# Mutating a minibinder against UBC9

The target is the SUMO-conjugating enzyme UBC9: MTSLASTRLMQERRIWRKNHPFGFVAVPRKNSDGTLNLMIWDCAIPGKENTNWEGGLYRLTMEFKQEYPDVPPKCKFDPPIFHPNIYPSGTVCLSLLDERKDWNCRLTIGEILLGIQQLLTNPNNEDPAQSEAFQIFKSDINLYSKKVKEQAARFQRDIVLKQMNM

The starting design is a 69-residue minibinder: MSPDDPNARLVSLDVYEREDYLQAVVREEDDDGPQTLTVLIKFDDGDDAGVERNLRYLQRVLERGERNQ

Predicted structure:
Amino acid sequence: MTSLASTRLMQERRIWRKNHPFGFVAVPRKNSDGTLNLMIWDCAIPGKENTNWEGGLYRLTMEFKQEYPDVPPKCKFDPPIFHPNIYPSGTVCLSLLDERKDWNCRLTIGEILLGIQQLLTNPNNEDPAQSEAFQIFKSDINLYSKKVKEQAARFQRDIVLKQMNM
Amino acid sequence: MSPDDPNARLVSLDVYEREDYLQAVVREEDDDGPQTLTVLIKFDDGDDAGVERNLRYLQRVLERGERNQ
């Protein structure tokens, strides 16, 4: 039985198909019987131009709960990425995605993905989620920048799009 | 046929993505037996009011199904 969240997600799919940020990917997962699972979206966020993230395309999933849009989706990079505010599991730590902080039921999927892109280039010093990246970010910015650039090279846009069959 | 029959029981709602639209297949059962209705959510046809009407219908179907659980 499909939940009440699915009507909002059908609207979000329509909004995305009409217009979305260039280079971003967001597609509901398809079940084996050909129906959509609107509760799980396969997404990808490009690294911002003129940053160390540039050239990379970073895959993540959005998992929506029955209570969506009253509660945010769980956003998880898969594979996990090197970033101070991304848990080792890949889960995104961001106040925008916390129902008790800055989550707003009016946020579109595009706005969520743009917010996560902004987090990539602007780590939050108050929310360490991954000890390696957080400590390097605090103590050795040159090494941090080098590791981010190496990561972008591992997740080159053309390679990642091919892996997603796009 | 009444697309918003309060006596109908929701059996399933399945969504397919087609090239130019989402196809929502509503299966219900009332006193006269099973019924199937197809609702389209077109991606870009300039009929935003029609799409909103269809989304509101699907919302009411789901709300009715949730109350009858």

The site centres on the target's N-terminal helix, which presents hydrophobic Met10 beside positively charged Arg13, Arg14, Arg17 and Lys18. Next to it lies a target strand containing Thr35 and Leu36. The binder's first strand pairs with that strand, while its other strands, loops and helix meet the target helix.

All structures and effects described here come from computation, and none from experiment. Each design mutates the baseline, meaning the best binder so far, and is compared with it.

## Design 1: Thr36Val

Is predicted binding increased, decreased or unchanged by Thr36Val?

Result: Greatly increased. Binder position 36, on the third strand, makes no steady target contact before or after, and binder Val15 loses its contact with target Leu38, so the contacts do not explain the gain. Valine favors strands and may stabilize the binder's sheet. Thr36Val joins the baseline.

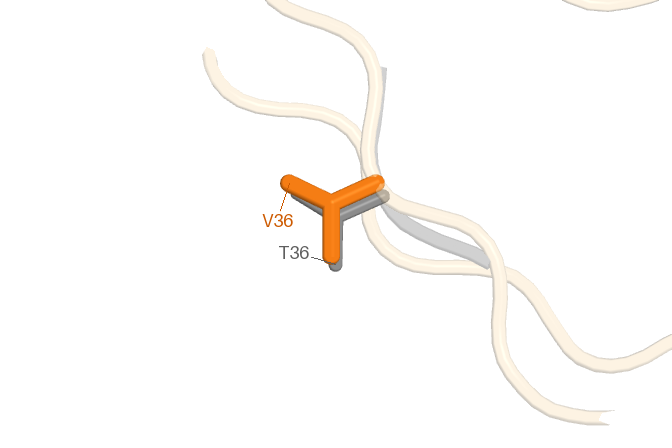
Thr36Val is shown with the old side chain gray and the new one orange; target residues, blue in close-ups, are too distant to appear here. Throughout, dashed lines are the polar contacts of just the one model drawn; the text goes by what most predictions agree on, which may be fewer bonds.

## Design 2: Ile41Met, Phe43Ser and Leu55Tyr

Is predicted binding diminished by Ile41Met, Phe43Ser and Leu55Tyr together?

Result: Yes, severely, and the baseline stays. In the baseline, the binder's third-strand Ile41 rests against target Arg14, its loop Phe43 against target Arg14 and Arg17, and its helical Leu55 against target Gln11. The variant cannot be placed reliably on the target. Reshaping this hydrophobic surface probably spoils the fit, though no single mutation can be blamed.

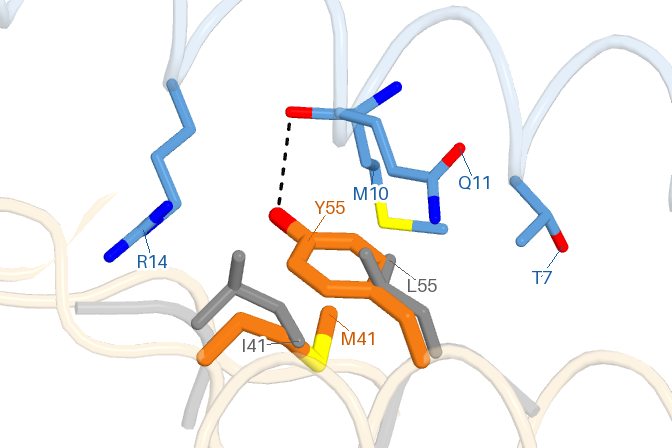
Leu55Tyr and Ile41Met are shown with target Thr7, Met10, Gln11 and Arg14.

## Design 3: Glu17Trp and Glu63Tyr

Are Glu17Trp and Glu63Tyr expected to give the target a stronger partner?

Result: No, a far weaker one, so neither is kept. Glu17, on the binder's first strand, forms salt bridges with target Arg13 and Arg17 and touches target Leu36. Glu63, on the binder's helix, meets target Leu4. No dependable bound arrangement emerges for the variant. Tryptophan cannot replace those salt bridges, a plausible cause, although Glu63Tyr may contribute.

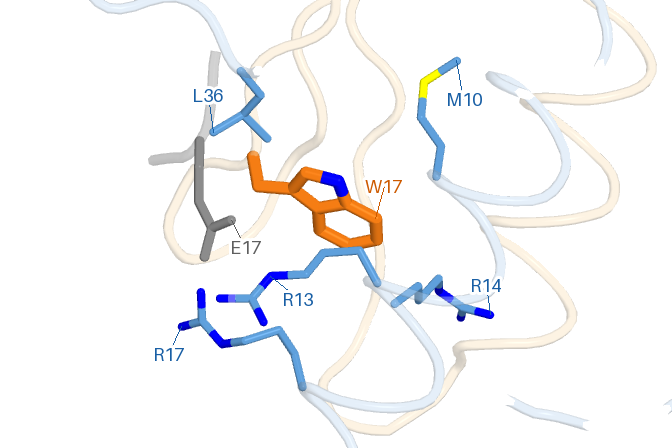
Glu17Trp, laid onto the earlier design's pose, is shown with target Met10, Arg13, Arg14, Arg17 and Leu36.

## Design 4: Val15Glu

Is Val15Glu a predicted improvement over the baseline?

Result: No, it is a large step backward and is dropped. Val15, on the binder's first strand, makes a backbone hydrogen bond with target Leu36 and nestles against target Met1 and Met10. The variant's position on the target is uncertain. Burying a charge among these hydrophobic residues is probably costly and may upset the strand pairing.

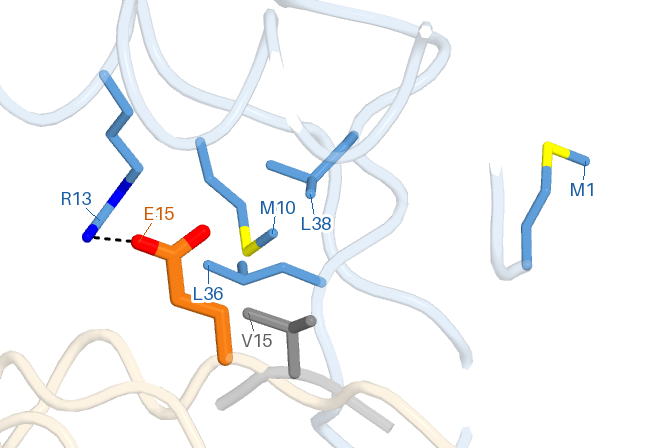
Val15Glu is shown with target Met1, Met10, Arg13, Leu36 and Leu38.

## Design 5: Leu55Lys

Does Leu55Lys increase predicted binding, decrease it or leave it unchanged?

Result: It decreases it sharply, and leucine stays. Leu55, on the binder's helix, lies against target Gln11, whereas the lysine variant yields no trustworthy complex. Lysine replaces a branched hydrophobic side chain with a positive charge near an already positive target helix, and either change could hurt.

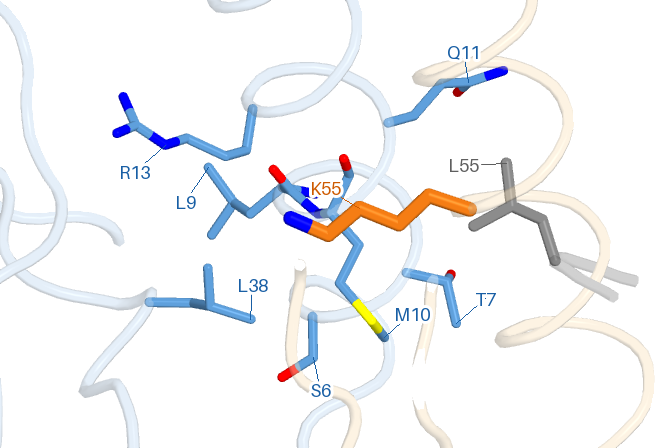
Leu55Lys, laid onto the earlier design's pose, is shown with target residues including Thr7, Met10, Gln11 and Arg13.

## Design 6: Asp14Lys and Val51Thr

Is modelled binding diminished in the variant with Asp14Lys and Val51Thr?

Result: No, it is enhanced. On the binder's first strand, Lys14 keeps aspartate's contact with target Thr35 and adds a salt bridge to target Asp33. On its helix, Thr51 touches target Arg14 as valine does. Binder Asp44 also gains contact with target Lys18. Turning a like-charge neighbor into an ion-pair partner is the likeliest explanation, but the mutations are not tested separately. Both are carried forward.

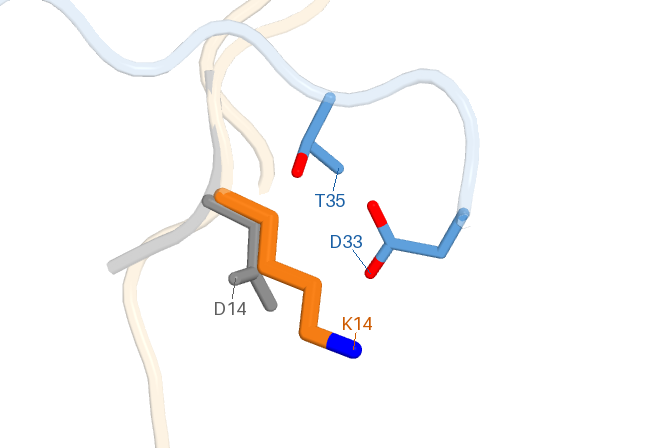
Asp14Lys is shown with target Asp33 and Thr35.

## Design 7: Val15Ser and Gln59Thr

Do Val15Ser and Gln59Thr give the target a stronger predicted partner?

Result: No, a much weaker one, and the baseline holds. Binder Val15 pairs its backbone with target Leu36, and Gln59, on the binder's helix, hydrogen-bonds to target Thr7. The variant finds no convincing placement. Serine may support the strand less well, and threonine may be too short for the hydrogen bond.

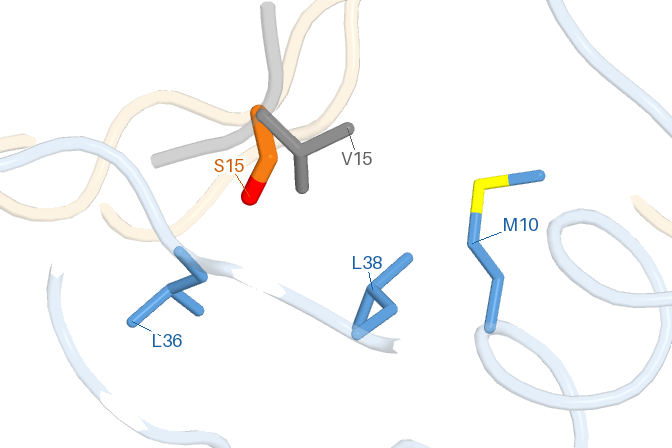
Val15Ser is shown with target Met10, Leu36 and Leu38.

## Design 8: Lys14His, Glu19Asp and Arg53Glu

Do Lys14His, Glu19Asp and Arg53Glu improve predicted binding?

Result: No, they are a step backward and are discarded. Binder His14 still touches target Thr35 but lacks the salt bridge to target Asp33, plausibly because histidine is shorter and mostly neutral. The binder's loop Asp19 retains the backbone hydrogen bond to target Arg17, and its helix position 53 has no steady contact either way. Binder Asp44 and Asp45 also lose their contacts with target Lys18 and Arg14, respectively. The lost bridge at binder position 14 is a likely but unproven cause.

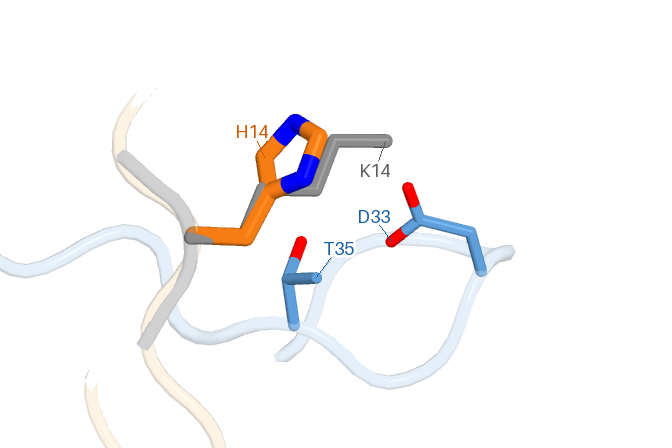
Lys14His is shown with target Asp33 and Thr35.

## Design 9: Arg56Glu

Is computed binding increased, decreased or unchanged by Arg56Glu?

Result: Essentially unchanged, so the baseline stays. Neither side chain at this binder helix position steadily contacts the target. Binder Asp44 and Asp45 lose the same contacts as in design 8, this time without apparent cost, which suggests that those contacts matter little.

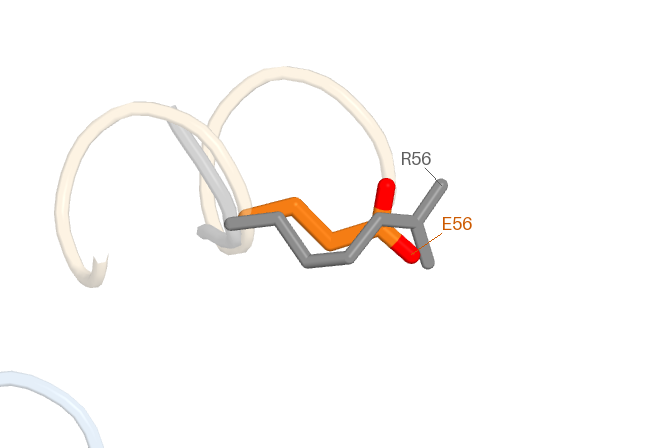
Arg56Glu is shown with no target residue near enough to draw.

## Design 10: Asp44Asn and Glu66Met

Is predicted binding diminished by Asp44Asn and Glu66Met?

Result: No, it is about the same, and neither is adopted. In the binder's loop, Asn44 gives up contact with target Lys18. On its helix, Met66 trades a hydrogen bond to the backbone of target Ser3 for contact with target Leu4. These changes may be minor or may cancel out.

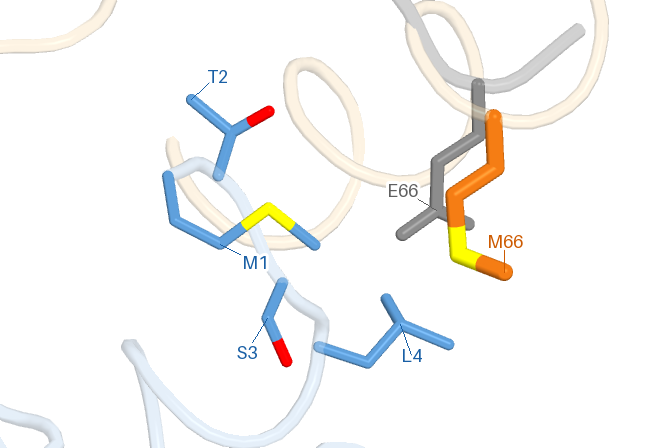
Glu66Met is shown with target Met1, Thr2, Ser3 and Leu4.

## Design 11: Gln23Glu, Glu52Asp and Arg56Glu

Are Gln23Glu, Glu52Asp and Arg56Glu expected to make a stronger partner for the target?

Result: Yes, a stronger partner, and all three enter the baseline. On the binder's helix, Asp52 forms a salt bridge with target Arg14, where glutamate has no steady contact. The binder's second-strand Glu23 and helical Glu56 make no lasting contact, but add negative charge that may suit the positive site.

Nearby, binder Asp45 switches its bridge from target Arg14 to Lys18, and binder Asp48 and Glu66 gain hydrogen bonds to target Arg14 and Ser3, respectively. Binder Tyr16 leaves target Gly34, and binder Asp44 leaves target Lys18. Arg56Glu alone is neutral in design 9, so the new bridge is an attractive explanation, though no design isolates it.

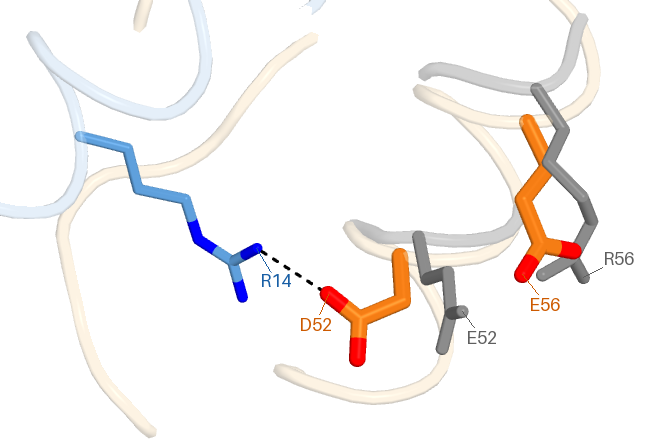
Glu52Asp and Arg56Glu are shown with target Arg14.

## Design 12: Phe43Asp

Is Phe43Asp an improvement in modelled binding?

Result: No, it is a step backward, and phenylalanine stays. The ring of binder Phe43 lies against target Arg14 and Arg17. Aspartate forms salt bridges with target Arg13 and Arg17 but loses the Arg14 contact. Binder Glu17 and Glu19 lose their bonds to target Arg17, with Glu17 gaining a bridge to target Lys30, and binder Val15 shifts its packing from target Met10 to Leu36. The new ion pairs apparently do not repay the lost ring and displaced contacts.

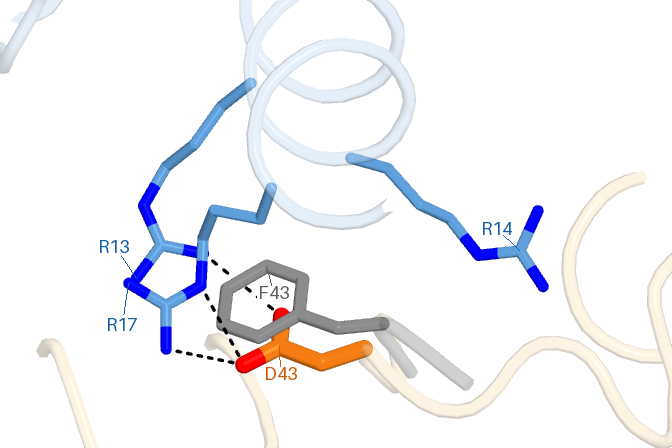
Phe43Asp is shown with target Arg13, Arg14 and Arg17.

## Design 13: Leu13Gly and Asp52Asn

Do Leu13Gly and Asp52Asn raise predicted binding, lower it or leave it unchanged?

Result: They lower it greatly and are not kept. Leu13, on the binder's first strand, only grazes target Met1, Ser6 and Met10, while binder Asp52 bridges to target Arg14. The variant has no well-defined bound position. Glycine may loosen the strand, and asparagine removes the bridging charge, but their effects cannot be separated.

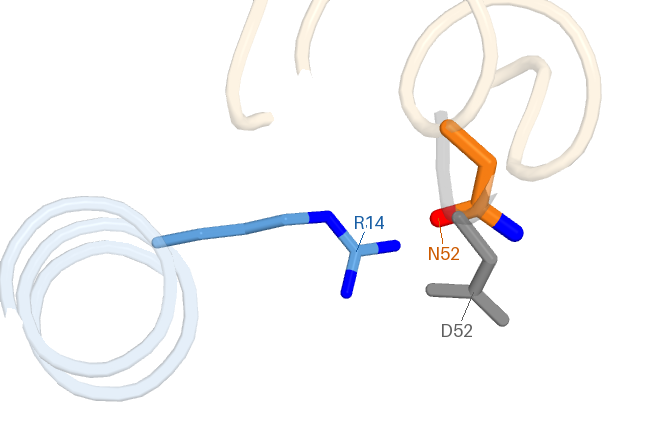
Asp52Asn is shown with target Arg14.

## Design 14: Ala24Val, Phe43Gln and Thr51Trp

Is computed binding diminished by Ala24Val, Phe43Gln and Thr51Trp?

Result: Yes, greatly, so the baseline stands. On the binder's second strand, Val24 brushes target Met10 just as alanine does. Binder Gln43 replaces the ring's contacts with a hydrogen bond to target Arg13. Binder Trp51 extends beyond target Arg14 to Met10 and Gln11, hydrogen-bonding to the latter.

Binder Asp44 and Leu55 gain contacts, but binder Val15, Glu19 and Leu22 lose theirs with target Met10, Arg17 and Arg13, respectively. The bulky tryptophan may shift the interface, and losing phenylalanine may hurt, as design 12 suggests.

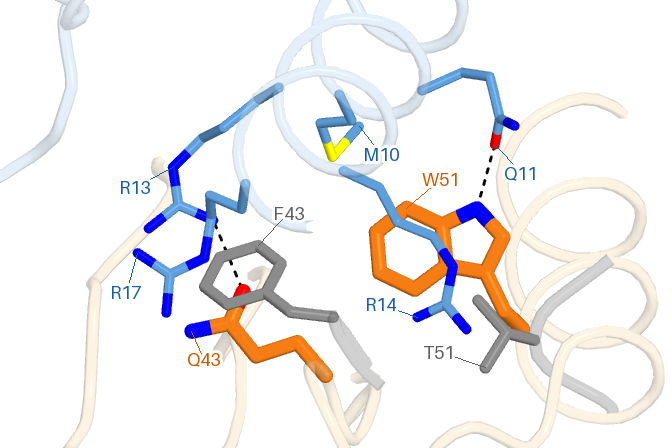
Phe43Gln and Thr51Trp are shown with target Met10, Gln11, Arg13, Arg14 and Arg17.

## Design 15: Asp45Gly

Does Asp45Gly give the target a stronger predicted partner?

Result: No, an equivalent one, and it is not adopted. The binder loop loses its salt bridge to target Lys18, while neighboring binder Asp44 comes into contact with that lysine. Either the bridge contributes little or the neighbor may compensate.

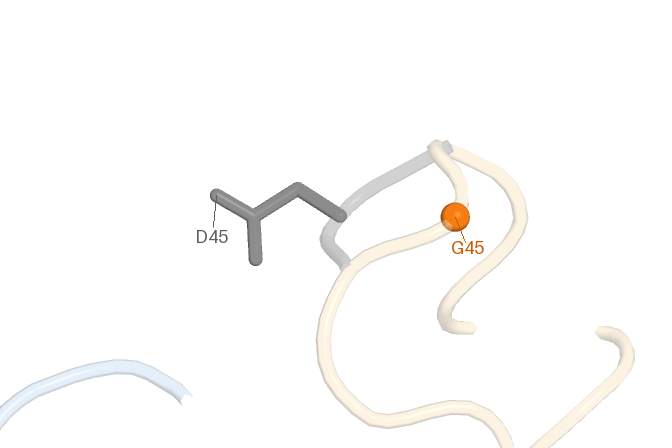
Asp45Gly is shown with the old binder laid onto the new pose and no target residue near enough to draw.

## Design 16: Val15Ser and Asp52Ala

Is the variant with Val15Ser and Asp52Ala a predicted improvement?

Result: No, it is a large step backward, and neither is kept. Binder Val15 touches target Met10 and pairs with target Leu36, while binder Asp52 bridges to target Arg14. The variant cannot be positioned with confidence. It probably sacrifices both hydrophobic contact and an ion pair, with the share of each unknown.

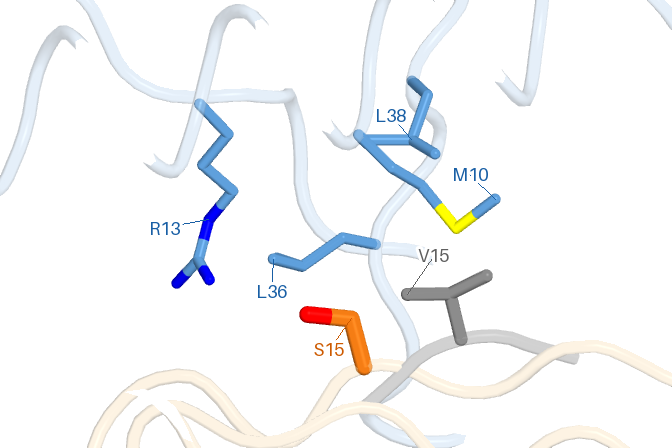
Val15Ser is shown with target Met10, Arg13, Leu36 and Leu38.

## The resulting binder

Design 11 is the best overall, with predicted binding far better than the start and a confidently modelled interface. It carries Asp14Lys, Gln23Glu, Thr36Val, Val51Thr, Glu52Asp and Arg56Glu.

Its sequence is: MSPDDPNARLVSLKVYEREDYLEAVVREEDDDGPQVLTVLIKFDDGDDAGTDRNLEYLQRVLERGERNQ

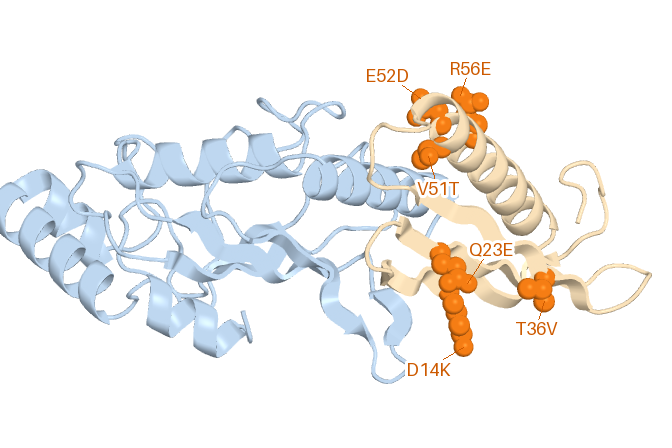
The whole final complex shows the target in pale blue and the binder in pale orange, with side chains that differ from the start as orange spheres.

## What UBC9 wants from a binder

The predictions favor a binder strand paired with target Leu36, carrying hydrophobic Val15 beside target Met10, positive Lys14 toward target Asp33, and acidic Glu17 toward target Arg13 and Arg17. Away from the interface, they strongly favor valine over threonine at binder position 36.

Along the target helix, they favor hydrophobic contact bordered by negative charge. Binder Leu22, Ile41, Phe43, Leu55 and Leu58 supply the packing, with a compact residue at position 51, while binder Asp48 and Asp52 pair with target Arg14. Binder positions 44, 45, 56 and 66 tolerate the substitutions tried.

The predictions disfavor glutamate at binder position 15, lysine at 55 and aspartate at 43, even though the last makes new salt bridges. Combined mutations also caution, less directly, against serine at 15, glycine at 13, a bulky residue at 51, and removing the charge at 14, 17 or 52.